Nanobody variants against a Brix domain-containing protein

A helical tyrosine sits at the heart of this site on a Brix domain-containing protein, accompanied by a partly hydrophobic strand, a short loop and an acidic helix.

Target sequence: MNVKHLSISNYQDIQKISSSVKIIHLRKFASIKLIKKILKKNSGIEKISLSKYVYTRSNSHVFDFIEDNDIEVSIRNKGPGRPNLLETIRI

Starting nanobody: EVQLLESGGGEVQPGGSLRLSCAASGFTLSDYTISWYRQAPGKQREWVSTIFRKGQTLYAESVKGRFTISRDNAKNTLYLQMSSLRAEDTAVYYCARVAQSGDYDDPGIEYDVWGQGTLVTVKP

The two are predicted to dock like this:
């Protein structure tokens, strides 16, 4: 079974989160408010990925919050929003 | 006093391996998120790897699969195992503790303790 990914650039994209989504790629920013809204939509999210640029620009309290919710963090240069099959299909 | 002290740097041939150590004193290492950074001559300091309080690890793409961050809580020491070393890995390597205090709205990761660094030279 392929793991479902969704890229999020803004708060409107949260409405695209279905119960089958397990991995969220944050394309623009990471904040505690954004993570809370994601988890309200789907509490089964297992991983949040983001670019090195978004990671190093984010406040560290965001990652404390993600860790406290037992969600994995990963670094990827691209999310699955435009097809990048090499980064999205390995199980 | 809160301190981080790196060691284990040296000269190595391309394809070789080194293990860096970062000894923490004055605080419990596992209570904090800790990162490795490196700085090559004439370049900006660059993030390499992070280990979170609960043990999850992150790597920059340039080192993923070649470097492994770990810690030994009994020795209060962080490690960076480097393998398949390349000339572009030549740099001073620093460990840094992520601050737990500060403004939730401040941009970027804030580090409140830095080590003095250890030099890694990969010969051309």
């Amino acid at each position: 079974m392929n793991v479902k990914h969704l890229s999020i650039s803004n708060y409107q994209d949260i409405q695209k989160i279905s119960s089958s989504v397990k991995i969220i790629h944050l394309r623009k920013f990471a904040s505690i408010k954004l993570i809370k809204k994601i988890l309200k939509k789907n509490s089964g999210i297992e991983k949040i990925s983001l670019s090195k640029y978004v990671y190093t620009r984010s406040n560290s309290h965001v990652f404390d919050f993600i860790e406290d919710n037992d969600i994995e963090v990963s670094i990827r240069n691209k999310g699955p929003g435009r097809p990048n099959l090499l980064e999205t299909i390995r199980i | 006093e809160v301190q981080l002290l790196e060691s284990g740097g040296g000269e190595v041939q391309p394809g070789g391996s080194l293990r860096l150590s970062c000894a923490a004193s004055g605080f419990t290492l596992s209570d904090y998120t800790i990162s490795w950074y490196r700085q090559a001559p004439g370049k900006q300091r660059e993030w390499v790897s992070t280990i979170f309080r609960k043990g999850q690890t992150l790597y920059a793409e340039s080192v993923k699969g070649r470097f492994t961050i770990s810690r030994d809580n009994a020795k209060n020491t962080l490690y960076l195992q480097m393998s398949s070393l390349r000339a572009e890995d030549t740099a001073v390597y620093y460990c840094a503790r992520v601050a737990q205090s500060g403004d939730y709205d401040d941009p970027g990761i804030e580090y409140d303790v830095w080590g003095q660094g250890t030099l890694v030279t990969v010969k051309p």

All structures and binding changes here come from a computational model's assessment of predicted interfaces, without measurement. Numbering is sequential along each chain, rather than by antibody convention. Each variant alters the current lead, initially the starting nanobody.

1. Y59P in CDR2 and S101D in CDR3 replace residues that graze target Ile75 and His61, respectively. Predicted binding is much weaker, and no reliable pose emerges. Proline may distort the backbone, though its effect cannot be separated from the aspartate's.

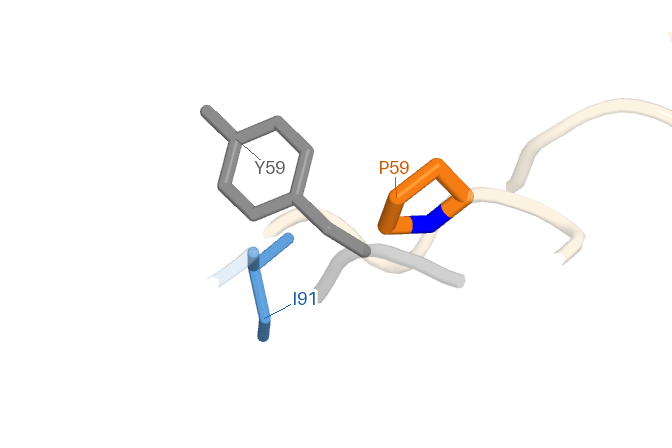
Y59P beside target Ile91, with the old side chain gray, the new one orange and the target blue. In every panel, a dashed line is a polar contact in that particular model; some don't hold up in repeat predictions, and the text doesn't count them.

2. D105S removes a CDR3 charge that brushes target Asn59. The replacement is predicted to be helpful and is carried forward. Serine makes the same marginal contact, leaving the gain unexplained.

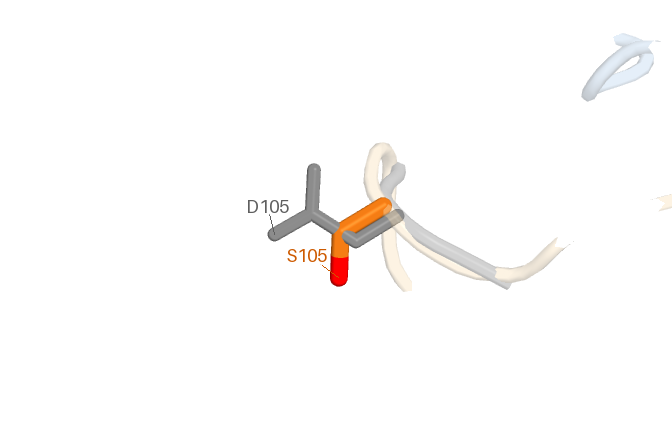
D105S, with no target residue near enough to draw.

3. G108V and I109Y alter CDR3 where its backbone pairs with the target's: Gly108 with target Arg57, Ile109 with target Thr56 and Ser58. Ile109 also rests against target Tyr55, Thr56 and Ser60. The pair is expected to hurt. Those backbone hydrogen bonds vanish, Val108 only skims target Asn59 and His61, and Tyr109 finds no lasting partner. Added bulk probably displaces the loop.

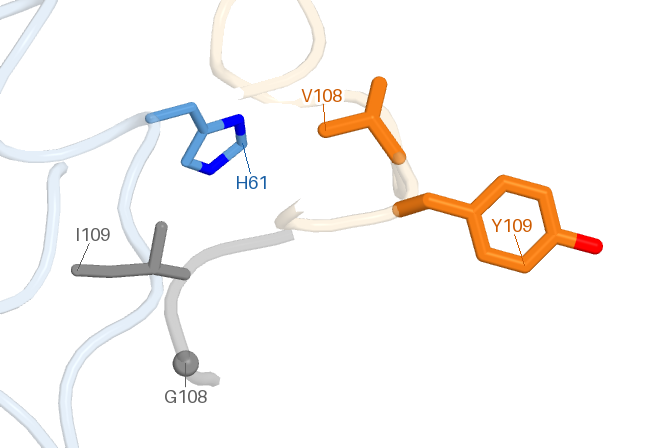
G108V and I109Y near target His61, with the old binder overlaid on the new pose.

4. I34T, S101Y, G108T and I109R change the same backbone-pairing segment, plus noncontacting Ile34 and Ser101, which grazes target His61. This variant is predicted to bind worse. Tyr101 settles against that histidine, but the pose shifts, Thr108 and Arg109 disengage, and CDR3 loses hydrogen bonds to target Asn59. These losses likely outweigh the new contacts.

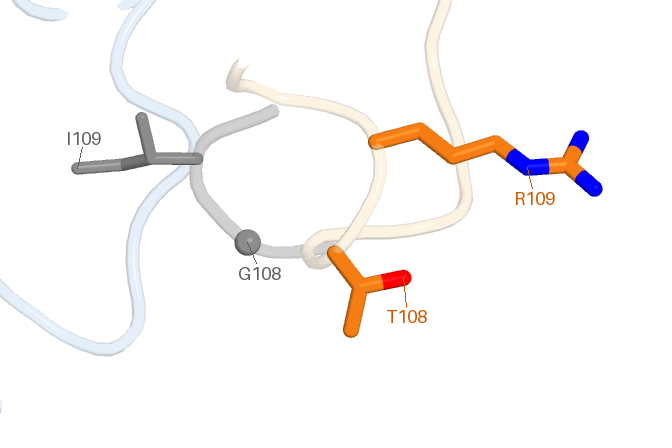
G108T and I109R, with the old binder overlaid on the new pose and no target residue nearby.

5. R53S shortens a CDR2 arginine that forms salt bridges with target Asp64, Glu67 and Asp68. It is computed to be highly unfavorable. No dependable pose results, presumably because serine has neither the reach nor the charge to engage the acidic helix.

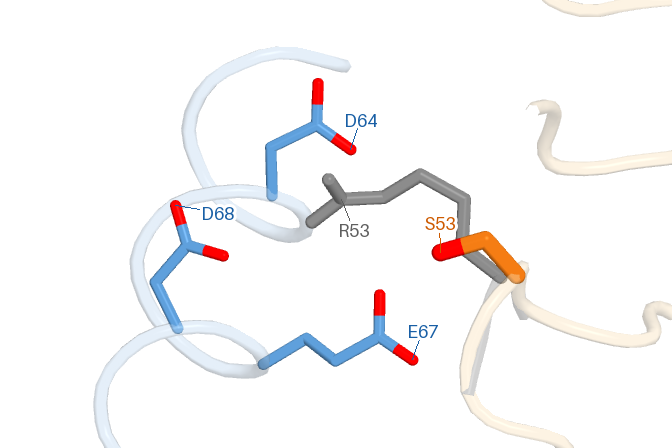
R53S placed on the earlier pose, with target Asp64, Glu67 and Asp68.

6. T50F and L58I both fall in CDR2. Thr50 hydrogen-bonds to target Tyr55, while Leu58 lies against that tyrosine and target strand residues Val73, Ser74 and Ile75. Predicted binding is far weaker, with the pose uncertain. Phenylalanine lacks the hydroxyl and may crowd the tyrosine, but isoleucine's different branching could also matter.

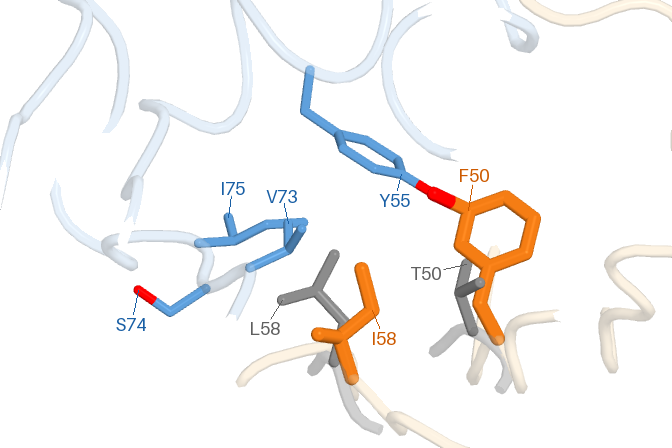
T50F and L58I with target Tyr55, Val73, Ser74 and Ile75.

7. G108R adds a long side chain where the nanobody backbone pairs with target Arg57. The replacement is predicted to be very harmful. That pairing survives and nanobody Pro107 gains backbone bonds, while nanobody Tyr104 loses its bond to target Asn59. These contacts hardly explain so large a drop; glycine's conformational freedom may suit this loop.

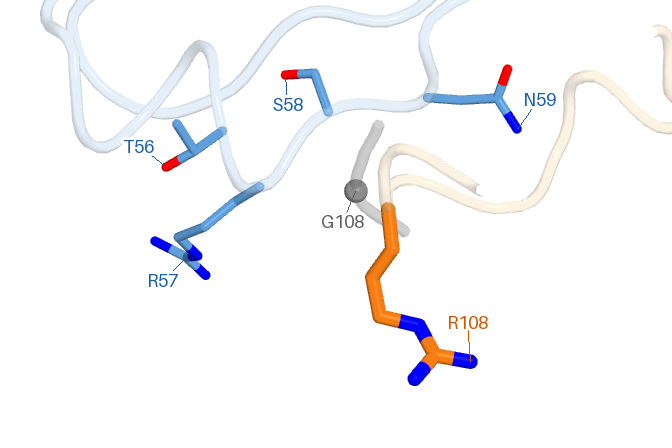
G108R with target Thr56, Arg57, Ser58 and Asn59.

8. R53Y, L58Y, Y104S and D106S span CDR2 and CDR3. Arg53 engages the acidic helix, Leu58 covers the strand, Tyr104 contacts target Ile32 and His61, and the Tyr104 and Asp106 backbones bond to target Asn59. Together the replacements are expected to hurt badly. No pose is convincing. Losing the arginine's charge may suffice, as variant 5 suggests, but individual effects are unresolved.

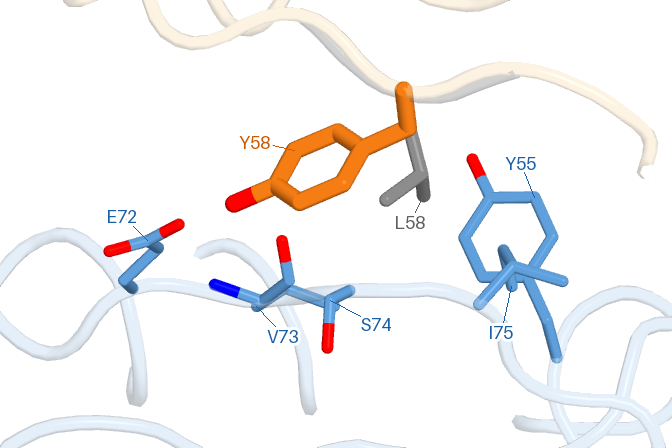
L58Y placed on the earlier pose, with target Tyr55 and Glu72 through Ile75.

9. L58S accompanies P107R, E110Q and Y111V in CDR3. Leu58 covers target Tyr55 and the strand, Pro107 and Glu110 skim target Arg57 and Ser60, and Tyr111 has no regular partner. This variant is predicted to bind better and becomes the current lead. Nanobody Ser58 hydrogen-bonds to the backbone of target Ile75, and nanobody Phe52 now reaches target Tyr55, Val73 and Ile75, although a framework salt bridge to target Lys52 disappears. The smaller serine may make room for the ring. The new CDR3 residues lack steady contacts but could contribute indirectly.

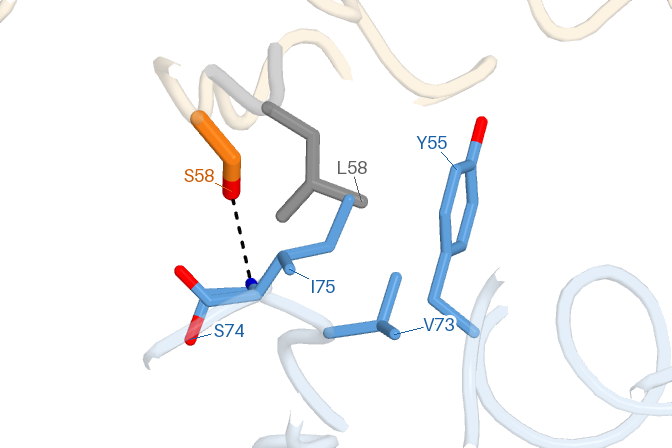
L58S with target Tyr55, Val73, Ser74 and Ile75.

10. F52V and R53K alter CDR2 neighbors: Phe52 sits among target Tyr55, Phe63, Val73 and Ile75, and Arg53 bridges the helix's carboxylates. The combination is computed to be strongly unfavorable and yields no trustworthy pose. Hydrophobicity and charge are retained, so side-chain size or shape probably matters at one or both positions.

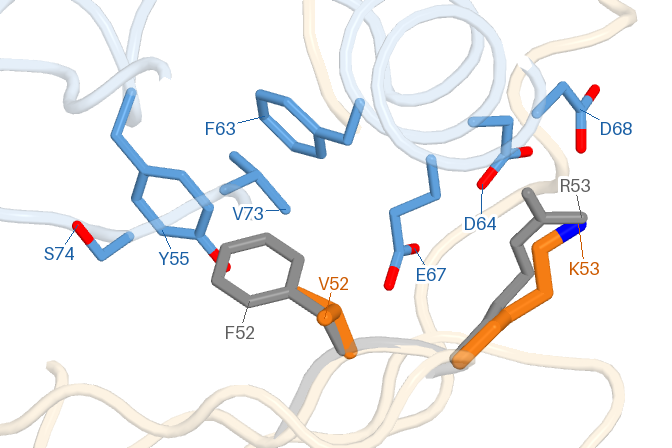
F52V and R53K placed on the earlier pose, with target residues including Tyr55, Phe63, Asp64, Glu67 and Asp68.

11. S105D reverses the earlier replacement near target Asn59, while I109P removes an isoleucine that contacts target Tyr55 and Thr56 and pairs with the target backbone. Predicted binding is stronger, and both replacements are kept. Neither new residue holds a contact, and nanobody Arg53 loses its salt bridge to target Glu67. However, nanobody Thr33 now meets target Phe63, and nanobody Ser35, Thr50 and Gln110 make new contacts with target Tyr55. Proline cannot donate a backbone hydrogen bond and may steer CDR3 into another arrangement, though it is not tested alone.

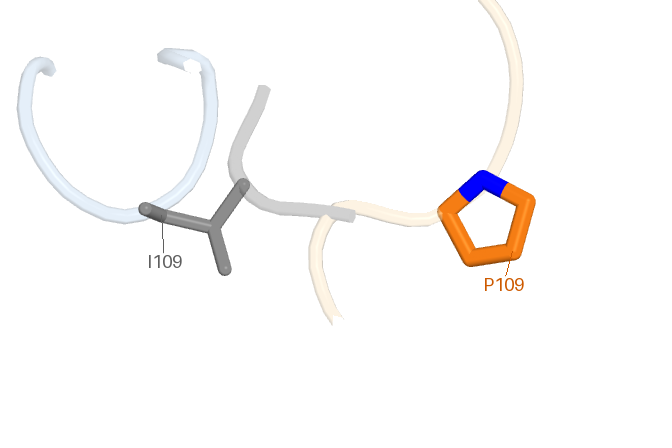
I109P, with the old binder overlaid on the new pose and no target residue nearby.

12. F52Y adds a hydroxyl to the ring amid the target's hydrophobic cluster, and V98L enlarges a CDR3 residue resting on target Ser60. This variant is predicted to bind far worse. Its placement is uncertain; either a buried hydroxyl or crowding by leucine could be responsible.

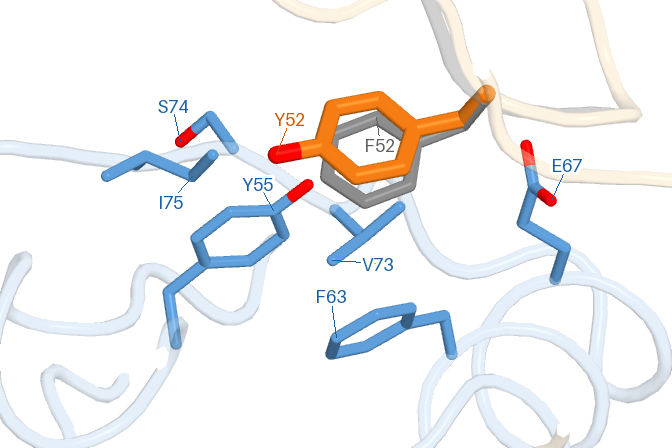
F52Y placed on the earlier pose, with target residues including Tyr55, Phe63, Val73 and Ile75.

13. Q56R and Q110F replace two glutamines. Gln56 in CDR2 touches target Glu72, while Gln110 lies against target Tyr55 and Thr56 and hydrogen-bonds to the target backbone at Tyr55 and Ser58. The pair is predicted to be harmful. Arg56 gains a salt bridge to target Glu72 and Phe110 reaches target Phe63, but Gln110's hydrogen bonds disappear, along with CDR3 contacts to target Ser60. The lost polar anchoring may outweigh the gains.

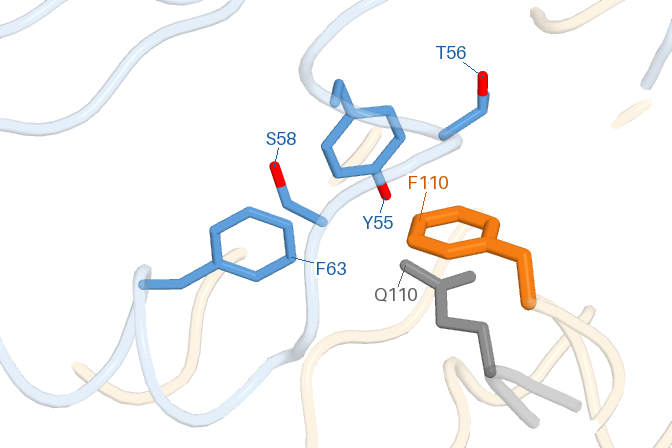
Q110F with target Tyr55, Thr56, Ser58 and Phe63.

14. S35Q lengthens a CDR1 serine hydrogen-bonded to target Tyr55, and F52V removes the ring beside that tyrosine. Predicted binding is much weaker, with no well-defined pose. Either replacement could spoil the fit around the tyrosine.

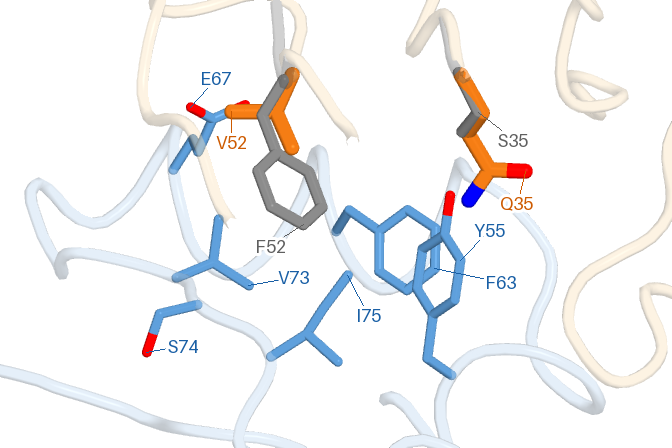
S35Q and F52V placed on the earlier pose, with target residues including Tyr55, Phe63, Val73 and Ile75.

15. F52V alone shrinks the side chain contacting target Tyr55, Phe63, Val73 and Ile75. It is expected to hurt greatly. The nanobody adopts a different pose, with Val52 against target Asp64 and Asp68. Valine seems too small to span the cluster, which could also account for variants 10 and 14.

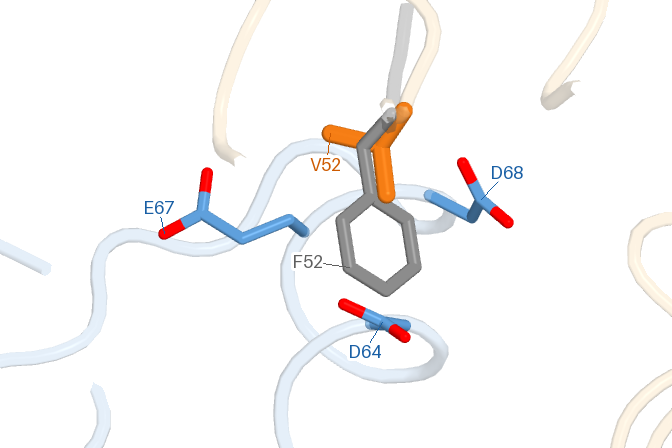
F52V near target Asp64, Glu67 and Asp68, with the old binder overlaid on the new pose.

16. T33Y enlarges a CDR1 residue touching target Phe63, and R53H replaces the arginine bridging target Asp64 and Asp68. The result is computed to be very unfavorable. In a shifted pose, Tyr33 contacts target Ser60 and Phe63, and both new residues hydrogen-bond to target Asp64. The salt bridges are gone, and largely neutral histidine is probably a poor substitute, though the tyrosine may share responsibility.

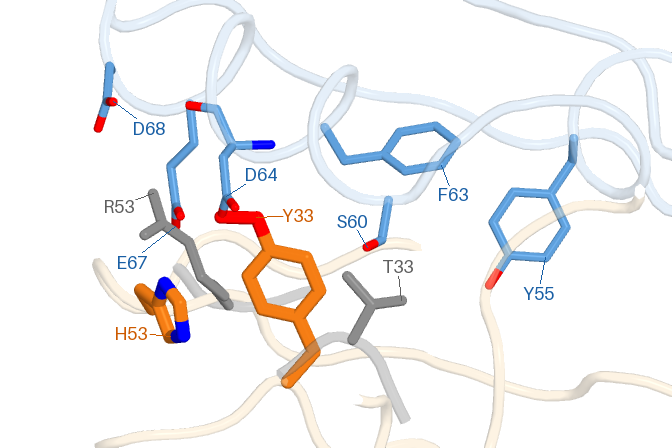
T33Y and R53H with target residues including Ser60, Phe63, Asp64, Glu67 and Asp68.

17. F52R puts a charged side chain where phenylalanine meets target Tyr55, Phe63, Val73 and Ile75. This variant is predicted to bind much worse, and no credible pose is found. Despite the acidic helix nearby, this position apparently needs a nonpolar group.

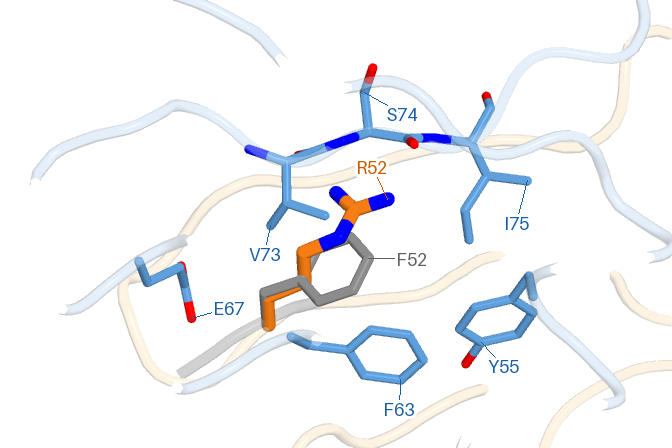
F52R placed on the earlier pose, with target residues including Tyr55, Phe63, Glu67 and Ile75.

The best design overall is variant 11, predicted to bind far better than the start. It carries L58S, P107R, I109P, E110Q and Y111V, with Asp105 restored.

Final sequence: EVQLLESGGGEVQPGGSLRLSCAASGFTLSDYTISWYRQAPGKQREWVSTIFRKGQTSYAESVKGRFTISRDNAKNTLYLQMSSLRAEDTAVYYCARVAQSGDYDDRGPQVDVWGQGTLVTVKP

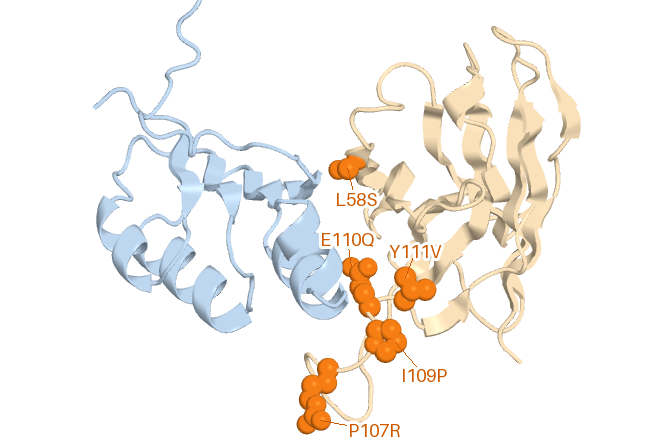
The final complex, with the target pale blue, the nanobody pale orange and side chains that differ from the start as orange spheres.

For this target, the predictions favor a nanobody anchored through CDR2, with nonpolar, aromatic Phe52 against target Tyr55, Phe63, Val73 and Ile75. Beside it, positive Arg53 meets target Asp64 and Asp68, and nanobody Lys54 meets target Asp70. Small hydroxyl residues complete the modelled fit: nanobody Ser35 and Thr50 bond to target Tyr55, and nanobody Ser58 to the backbone of target Ile75. In CDR3, the amide of Gln110 engages the target backbone, while Val98 and Ala99 meet target Ser60.

The predictions disfavor shrinking or charging nanobody position 52, removing the charge at 53 and, at least in the earlier CDR3 arrangement, replacing Gly108. Larger residues at 33, 35, 50, 98 and 110 also look risky, although that evidence comes only from combined replacements.